# Editing a minibinder against tetratricopeptide repeat protein 36

The target was tetratricopeptide repeat protein 36 from Gamasina.

Target sequence: MSCPNDQAVLEALFNPLLAEVPVEIHEEDSAEDAWTPFDEEARAVAVAEAGLYNEAHQLLSDLLNRSTSDNERAALLNDRAQVSRLLGNLTDATEDLDAVLALGVNRRAQRQALTQKALIERVSGRRETAKAFLERAATMGSRFARAQIEAEPTNPYARLCNAMVKKMFEELKAGFSS

Starting binder sequence: MSEKEIEELAEIFRKLAEKYVPGEFSDEEIDEAVEHFKENILEQPFLYAQIYKEVKKNPDLLLIYLAKMN

This is the structural model for those sequences.
């Protein structure tokens, strides 16, 4: 009963173990750069979260045409890049992410852009370039990027995820062996 | 994603830890992992919005998605 859809779990392909690696460069302290979407951004985000990617793309483009704040532009460009990635338009996403990095504002926007560029490069088969972007994002505090680069024995998130996935897989195997 | 939806996913993540690895991690380790998970949602909110609906219906799917995320 606590495992309502074992068939869906069995059909998933996943790595039996996630790699854990330490981040050795430097880490941001536990404080983070928070970003709260402004009203018009929040509306475009809601449209994107509803899966209406072409509409969200248009809303974000309109906002970018009117925006004069570099912090707002960096957030909007990251949002539009994610929508473009979901539409499969990786070149458009890369251009927006390069624009975020060129703005050179706030660490959150930069690490978010680096993480997205890494995912684009990985899908495109350029694993070394993807790794380089993840390493830069990790030095800027991206916990997601750190987990993707190296197994880290003291990283509770990666250790916990690996342990849960392993136990779920083991329970599925035990059910078949009976 | 709203703060409420993020907290709901975080609670599902915490309950999965209790389900699959009870007692294997300290409360402090669990709390840190939950905050890290929320950070990942904030960095890719559109992706997690797609996952949210399915994970509410079948929480174990969160682990599949976490294992598959690049």
């Amino acid at each position: 009963m606590s495992c309502p859809n074992d068939q869906a779990v069995l059909e998933a392909l996943f790595n039996p173990l996630l790699a854990e690696v330490p981040v050795e460069i430097h880490e941001e302290d536990s404080a983070e750069d928070a970003w709260t979407p402004f009203d018009e951004e929040a509306r475009a985000v809601a449209v994107a979260e509803a899966g209406l990617y072409n509409e969200a793309h248009q809303l974000l483009s309109d906002l970018l045409n009117r925006s004069t704040s570099d912090n707002e532009r960096a957030a909007l460009l990251n949002d539009r890049a994610q929508v473009s990635r979901l539409l499969g338009n990786l070149t458009d996403a890369t251009e927006d992410l390069d624009a975020v990095l060129a703005l050179g504002v706030n660490r959150r926007a930069q690490r978010q852009a680096l993480t997205q560029k890494a995912l684009i490069e990985r899908v495109s088969g350029r694993r070394e370039t993807a790794k380089a972007f993840l390493e830069r994002a990790a030095t800027m505090g991206s916990r997601f990027a750190r987990a993707q680069i190296e197994a880290e024995p003291t990283n509770p998130y990666a250790r916990l995820c690996n342990a849960m996935v392993k136990k779920m897989f083991e329970e599925l195997k035990a059910g078949f062996s009976s | 994603m709203s703060e409420k939806e993020i907290e709901e996913l975080a609670e599902i993540f915490r309950k999965l830890a209790e389900k699959y690895v009870p007692g294997e991690f300290s409360d402090e380790e669990i709390d840190e992992a939950v905050e890290h998970f929320k950070e990942n949602i904030l960095e890719q909110p559109f992706l997690y919005a797609q996952i949210y609906k399915e994970v509410k219906k079948n929480p174990d799917l969160l682990l599949i998605y976490l294992a598959k995320m690049n």

All structures and binding effects described here were computed rather than measured.

## Design 1: E39D

The edit E39D greatly improved predicted binding. In binder helix 2, Glu39 had made no lasting contact with the target, whereas Asp39 lay against target Arg143 and Phe144 and formed a salt bridge with the arginine. The binder also shifted, gaining hydrogen bonds from its His36 to target Asn155 and from its Glu43 to target Thr115. Aspartate carries the same charge as glutamate on a shorter side chain, which probably placed the carboxylate better. This design became the template for further edits.

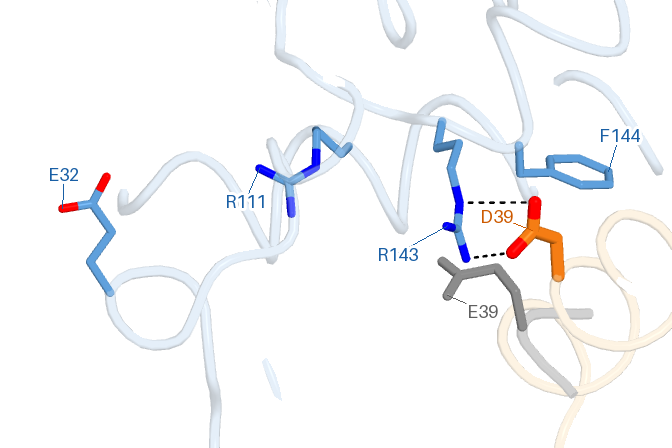
E39D, with the old side chain in gray, the new one in orange, and target residues including Arg143 and Phe144 in blue. In every panel, a dashed line is a polar contact in that particular model; the text counts only contacts that most of the models share.

## Design 2: Q50K

With Q50K, predicted affinity rose. Gln50, in binder helix 3, had grazed target Glu49, Ala50, Gly51 and Tyr53, while Lys50 brushed only Tyr53. The binder moved, and its His36 lost the hydrogen bond to target Asn155. These contacts did not explain the gain, although a positive charge near target Glu49 may have helped. Q50K joined E39D in the template.

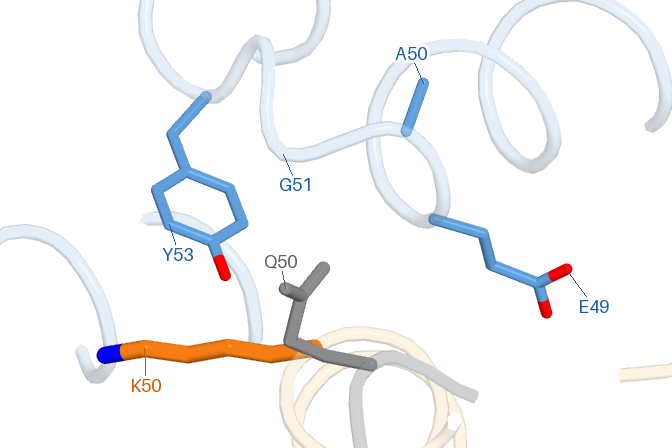
Q50K beside target Glu49, Ala50, Gly51 and Tyr53.

## Design 3: F13P/Y20Q/E35L

The combination F13P/Y20Q/E35L reduced predicted binding. In binder helix 1, Phe13 had nestled among target Tyr157, Leu160, Cys161 and Met164, but proline only skimmed Met164. Binder Tyr20 had spanned target Met164, Lys167, Met168 and Glu171, of which glutamine kept just Met164. In helix 2, E35L removed a faint contact with target Arg143. The loss of aromatic surface and proline's tendency to disrupt helices were plausible causes, though no edit was tested alone. The template was retained.

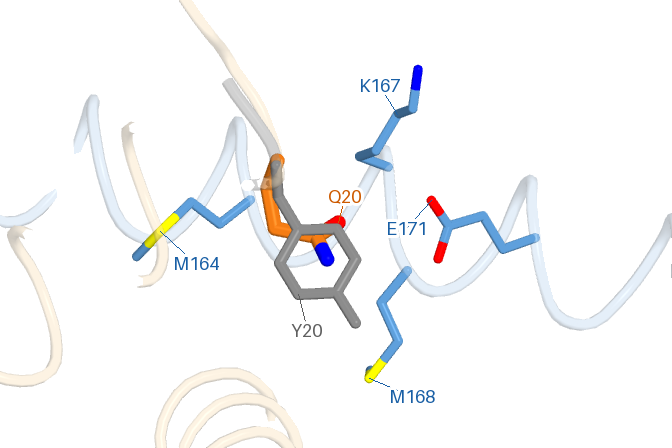
Y20Q with target Met164, Lys167, Met168 and Glu171.

## Design 4: E43S

After E43S, computed binding went down sharply. Glu43, in binder helix 2, had hydrogen-bonded to target Thr115 and rested against Phe144. Serine kept only the Phe144 contact, and losses elsewhere included the salt bridge from binder Asp39 to target Arg143. Serine can form hydrogen bonds, but it was probably too short to reach the threonine. The edit was dropped.

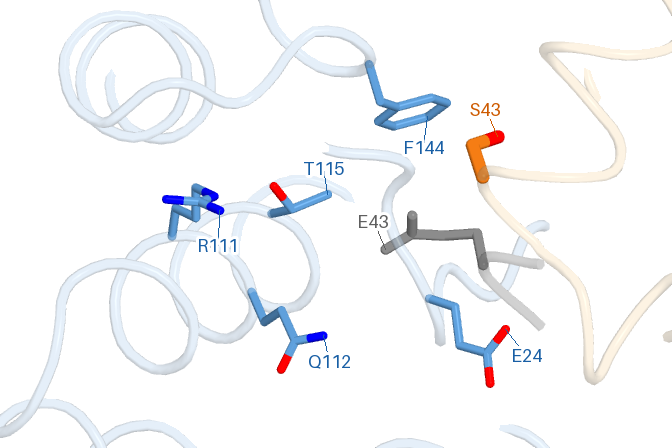
E43S near target Gln112, Thr115 and Phe144.

## Design 5: E43A

E43A was predicted to diminish binding greatly. Binder Ala43 lost the glutamate's contacts with target Thr115 and Phe144 and made only glancing contact with Gln112. Together with the serine result, this suggested that the position needed both length and a hydrogen-bonding tip. The template kept Glu43.

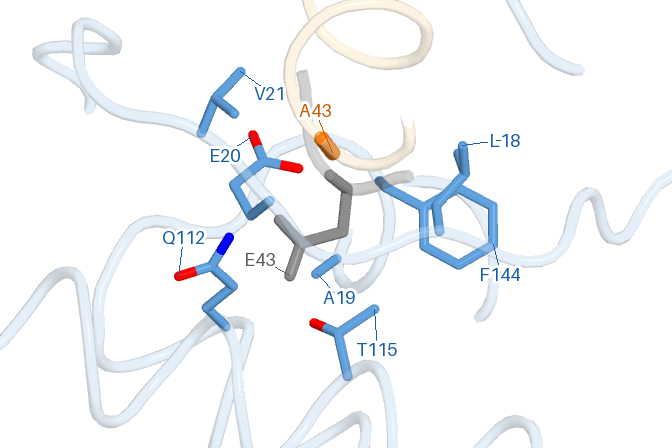
E43A with target Gln112, Thr115 and Phe144.

## Design 6: A33I

With A33I, predicted affinity fell steeply. Ala33, in binder helix 2, had sat against target Tyr157 and Leu160. Isoleucine kept both and added Pro156, but binder Glu32 lost its own contact with that proline. Binder Glu29 also lost its salt bridge to target Arg159, and binder Phe25 parted from target Ala163. The larger, branched side chain seemed to wedge apart a close-fitting region, and it was not carried forward.

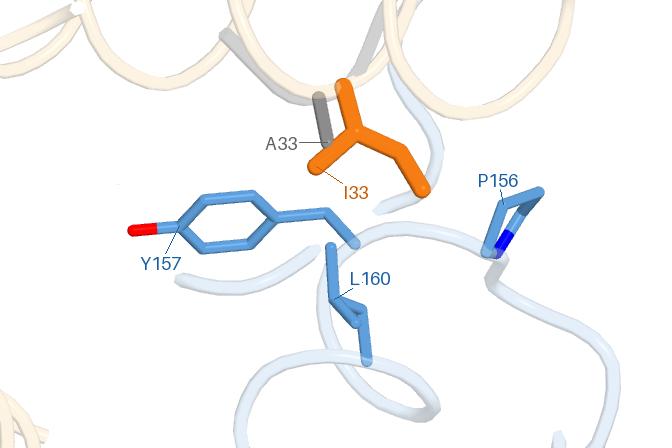
A33I facing target Pro156, Tyr157 and Leu160.

## Design 7: E32D

The edit E32D reduced predicted binding. Glu32, in binder helix 2, had leaned on target Pro156, which aspartate scarcely reached. Since the charge was the same, the likely cost was the missing methylene group against the proline ring, perhaps along with aspartate's lower helix propensity. The exchange that had helped at binder position 39 thus depended on its surroundings, and Glu32 stayed.

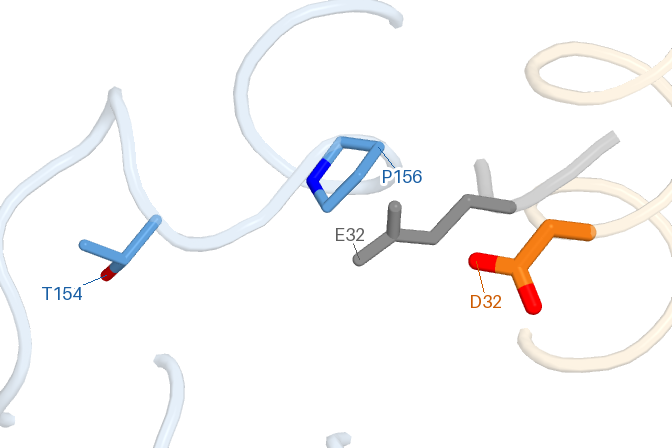
E32D beside target Thr154 and Pro156.

## Design 8: N40E/Q44N/N70V

When N40E/Q44N/N70V was introduced, computed binding went down by a wide margin. In binder helix 2, Glu40 still met target Phe144 but lacked the asparagine's hydrogen bond to Tyr157. In the following loop, shortening Gln44 removed a hydrogen bond to target Arg85 and loosened contact with Leu119. Binder residue 70 traded faint contacts with target Arg122 and Gln148 for similarly faint ones with Arg127 and Asn162.

The binder shifted, also losing its salt bridge to target Arg143 and its hydrogen bond to Thr115. Disruption of these polar links was a reasonable explanation, but the edits' shares could not be separated here. None was kept.

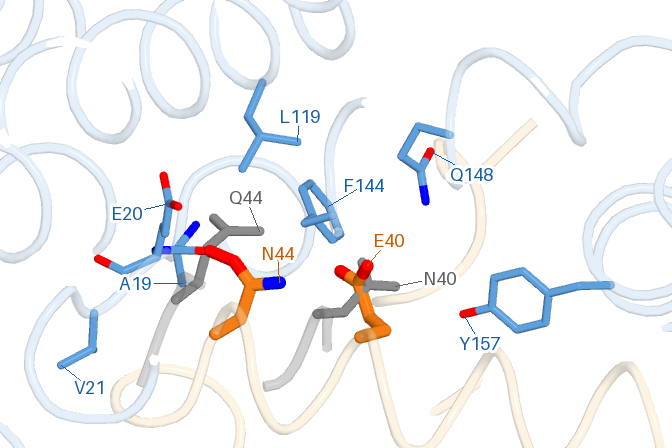
Q44N and N40E with target Leu119, Phe144, Gln148 and Tyr157.

## Design 9: N70V

On its own, N70V greatly reduced predicted binding. The binder's C-terminal Asn70 had only brushed target Arg122 and Gln148, and valine found no consistent partner. So small a contact change did not account for the size of the effect. The result did suggest that N70V could have contributed to the loss in design 8. The template kept Asn70.

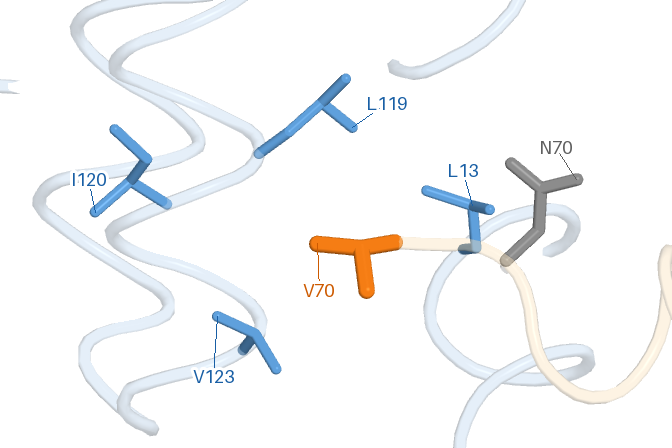
N70V, with the old binder overlaid on the new pose, near target Leu13, Leu119, Ile120 and Val123.

## Design 10: H36N

With H36N, predicted affinity fell. His36, in binder helix 2, had touched both target Ala147 and Tyr157, while asparagine reached only the tyrosine. Binder Asn40 also fitted less closely against target Tyr157, and binder Leu47 left target Leu86. Asparagine was probably too short to span the site, and the edit was discarded.

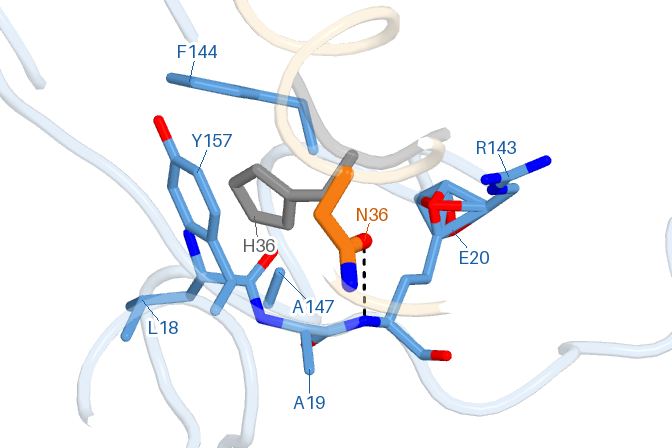
H36N near target Arg143, Phe144, Ala147 and Tyr157.

## Design 11: F46E

F46E was predicted to diminish binding severely. Phe46, in binder helix 3, had been surrounded by target Val45, Ala48, Glu49, Asp79, Gln82 and Val83, with a backbone hydrogen bond to Gln82. Glutamate held none of these contacts, and the binder shifted, losing other interactions such as the salt bridge to target Arg143. A carboxylate is costly to bury and was probably also repelled by target Glu49 and Asp79. The template retained Phe46.

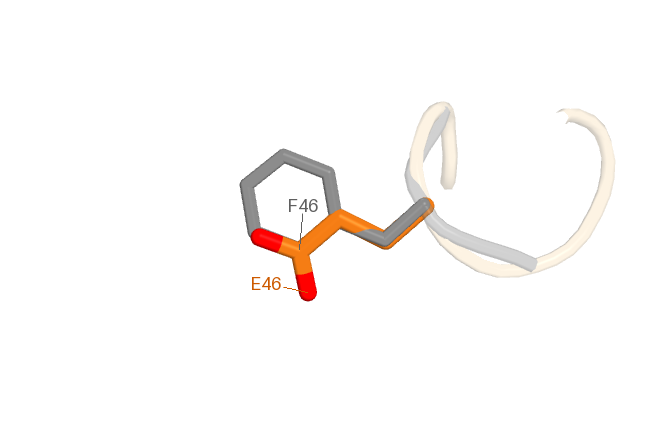
F46E, with the old binder overlaid on the new pose and no target residue near enough to be drawn.

## Design 12: L9F/L16A/H36Q

The combination L9F/L16A/H36Q improved predicted binding. In binder helix 1, position 9 had no persistent target contact before or after, and position 16 remained at the fringe of target Met164. In helix 2, Gln36 preserved histidine's contacts with target Ala147 and Tyr157, consistent with its having more reach than asparagine.

Elsewhere, binder Lys53 gained a hydrogen bond to the backbone of target Glu49, while binder Asn40 and Ile64 lost close packing with target Tyr157 and Phe169, respectively. These mixed changes did not clearly explain the gain, and no single edit could be credited. All three entered the template.

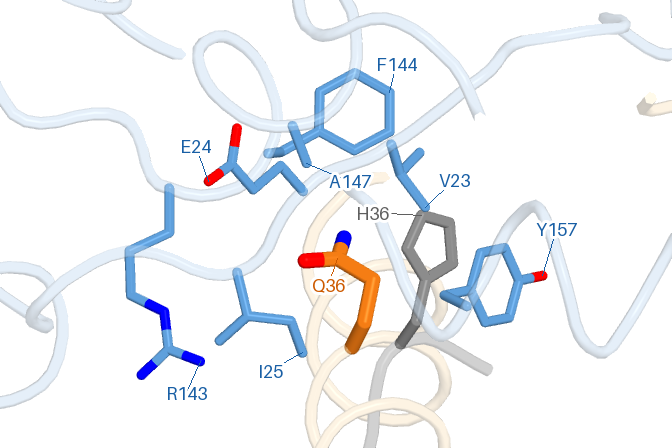
H36Q near target Arg143, Phe144, Ala147 and Tyr157.

## Design 13: V21W/K50V/M69F

After V21W/K50V/M69F, computed binding went down substantially. The binder's loop residue Val21 had fitted against target Ala163 and Met164, whereas tryptophan met Leu160, Ala163 and Lys167. Binder Tyr20 lost target Met164 and Met168, and binder Ile30 lost target Leu160, so the bulky ring may have displaced its neighbors. In helix 3, Val50 made only light contacts and lacked lysine's charge, while position 69 in helix 4 stayed off the interface. The cause was not isolated, and the template stood.

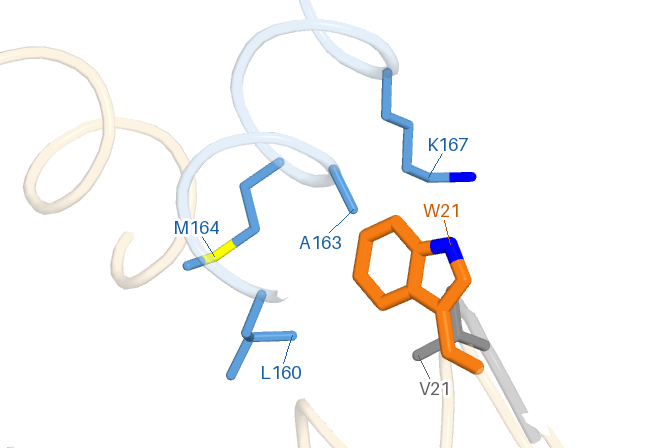
V21W with target Leu160, Ala163, Met164 and Lys167.

## Design 14: K57R

K57R left predicted binding essentially unchanged. Neither lysine nor arginine at this position in binder helix 3 engaged the target consistently. An exchange that preserved charge outside the interface presumably had little to alter, and the template kept Lys57.

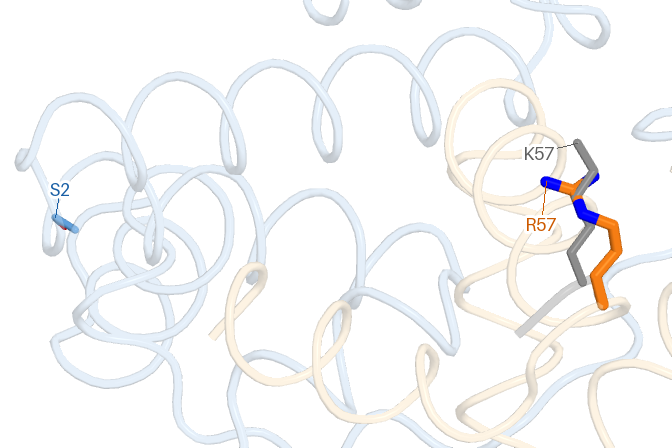
K57R with target Ser2.

## Design 15: Q36I

With Q36I, predicted affinity fell sharply. Binder Ile36 kept glutamine's contact with target Tyr157 but lost Ala147, just as asparagine had. Histidine and glutamine both reached that alanine, suggesting that this helix 2 position suited a polar side chain of sufficient length. Gln36 remained in the template.

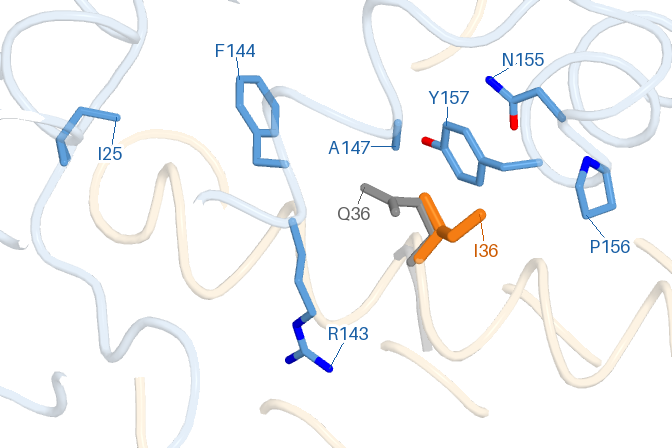
Q36I among target Ala147, Asn155, Pro156 and Tyr157.

## Design 16: M1I/L42M/E54K

The combination M1I/L42M/E54K greatly reduced predicted binding. The binder's first residue kept its backbone hydrogen bond to target Glu49. Binder positions 42 in helix 2 and 54 in helix 3 had no stable target contact before or after. The contacts therefore left the loss unexplained, and none of the edits was adopted.

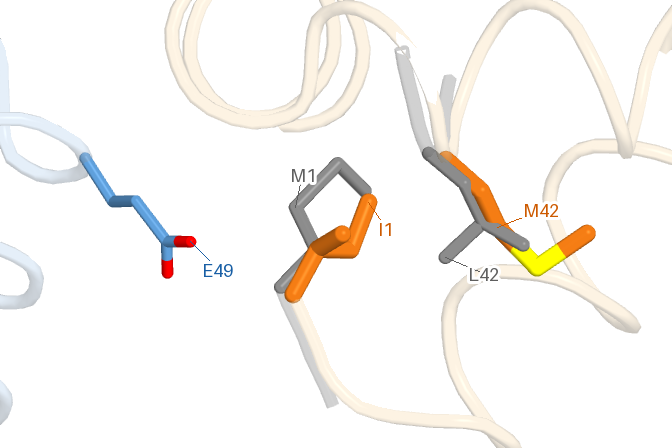
M1I and L42M with target Glu49.

## Design 17: Y20L/F25W/K68F

Y20L/F25W/K68F was predicted to diminish binding strongly. In binder helix 1, Leu20 kept target Met164 and Lys167 but lacked tyrosine's reach to Met168 and Glu171. In the adjoining loop, Trp25 kept target Arg159 and Leu160 but lost Ala163, and binder Val21 separated from target Met164. In helix 4, Phe68 lost the lysine's contact with target Leu13. Each edit gave up some contact, so any could have contributed. The template was retained.

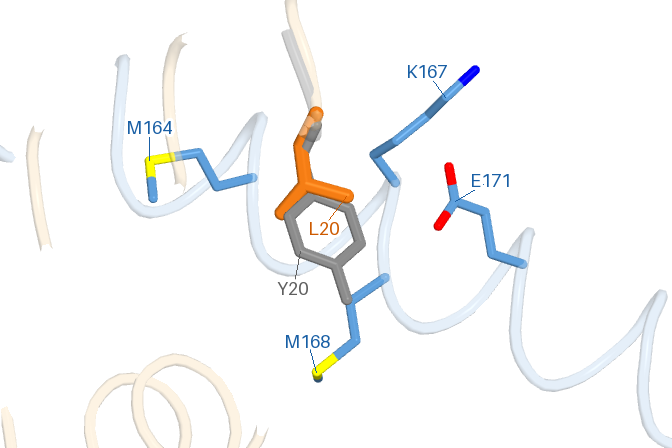
Y20L beside target Met164, Lys167, Met168 and Glu171.

## What the target wants from a binder

The best design overall was design 12, which carried L9F/L16A/H36Q/E39D/Q50K. Its predicted binding was greatly improved over the start, and its interface was modelled with confidence.

Final binder sequence: MSEKEIEEFAEIFRKAAEKYVPGEFSDEEIDEAVEQFKDNILEQPFLYAKIYKEVKKNPDLLLIYLAKMN

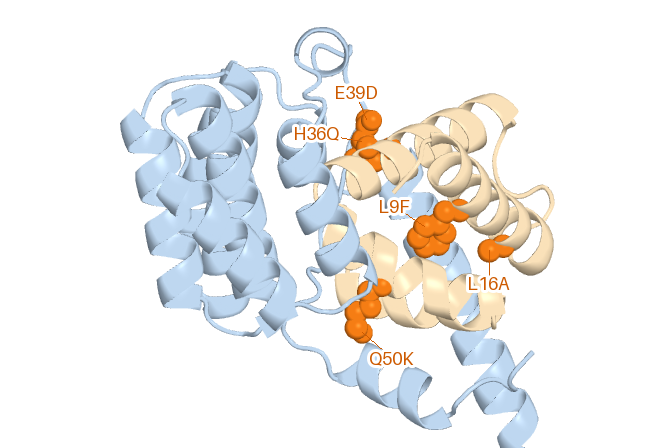
The final complex, with the target in pale blue, the binder in pale orange and side chains that differ from the start as orange spheres.

The predictions favored close nonpolar contact in two regions. Binder Phe46 occupied the site around target Val45, Gln82 and Val83, where an aromatic ring was much preferred to an acid. Binder Phe13, Tyr20, Val21, Phe25 and Ala33, supported by Leu63, Ile64 and Ala67, covered the target helix from Pro156 to Glu171. Position 33 appeared to need a small side chain. The case for aromatics at 13 and 20, and against tryptophan at 21 and 25, rested only on combined edits.

Polar side chains were favored at particular lengths: binder Asp39 for target Arg143, binder Glu43 for target Thr115, binder Glu32 for target Pro156, and glutamine or histidine at binder position 36 to span target Ala147 and Tyr157. The binder's Asn40 and Gln44 supplied further hydrogen bonds, and its Lys50 and Asn70 were preferred for less evident reasons. Overall, the predictions favored keeping these fits and avoiding bulk at binder position 33, negative charge at 46, and shorter side chains at 32, 36 and 43.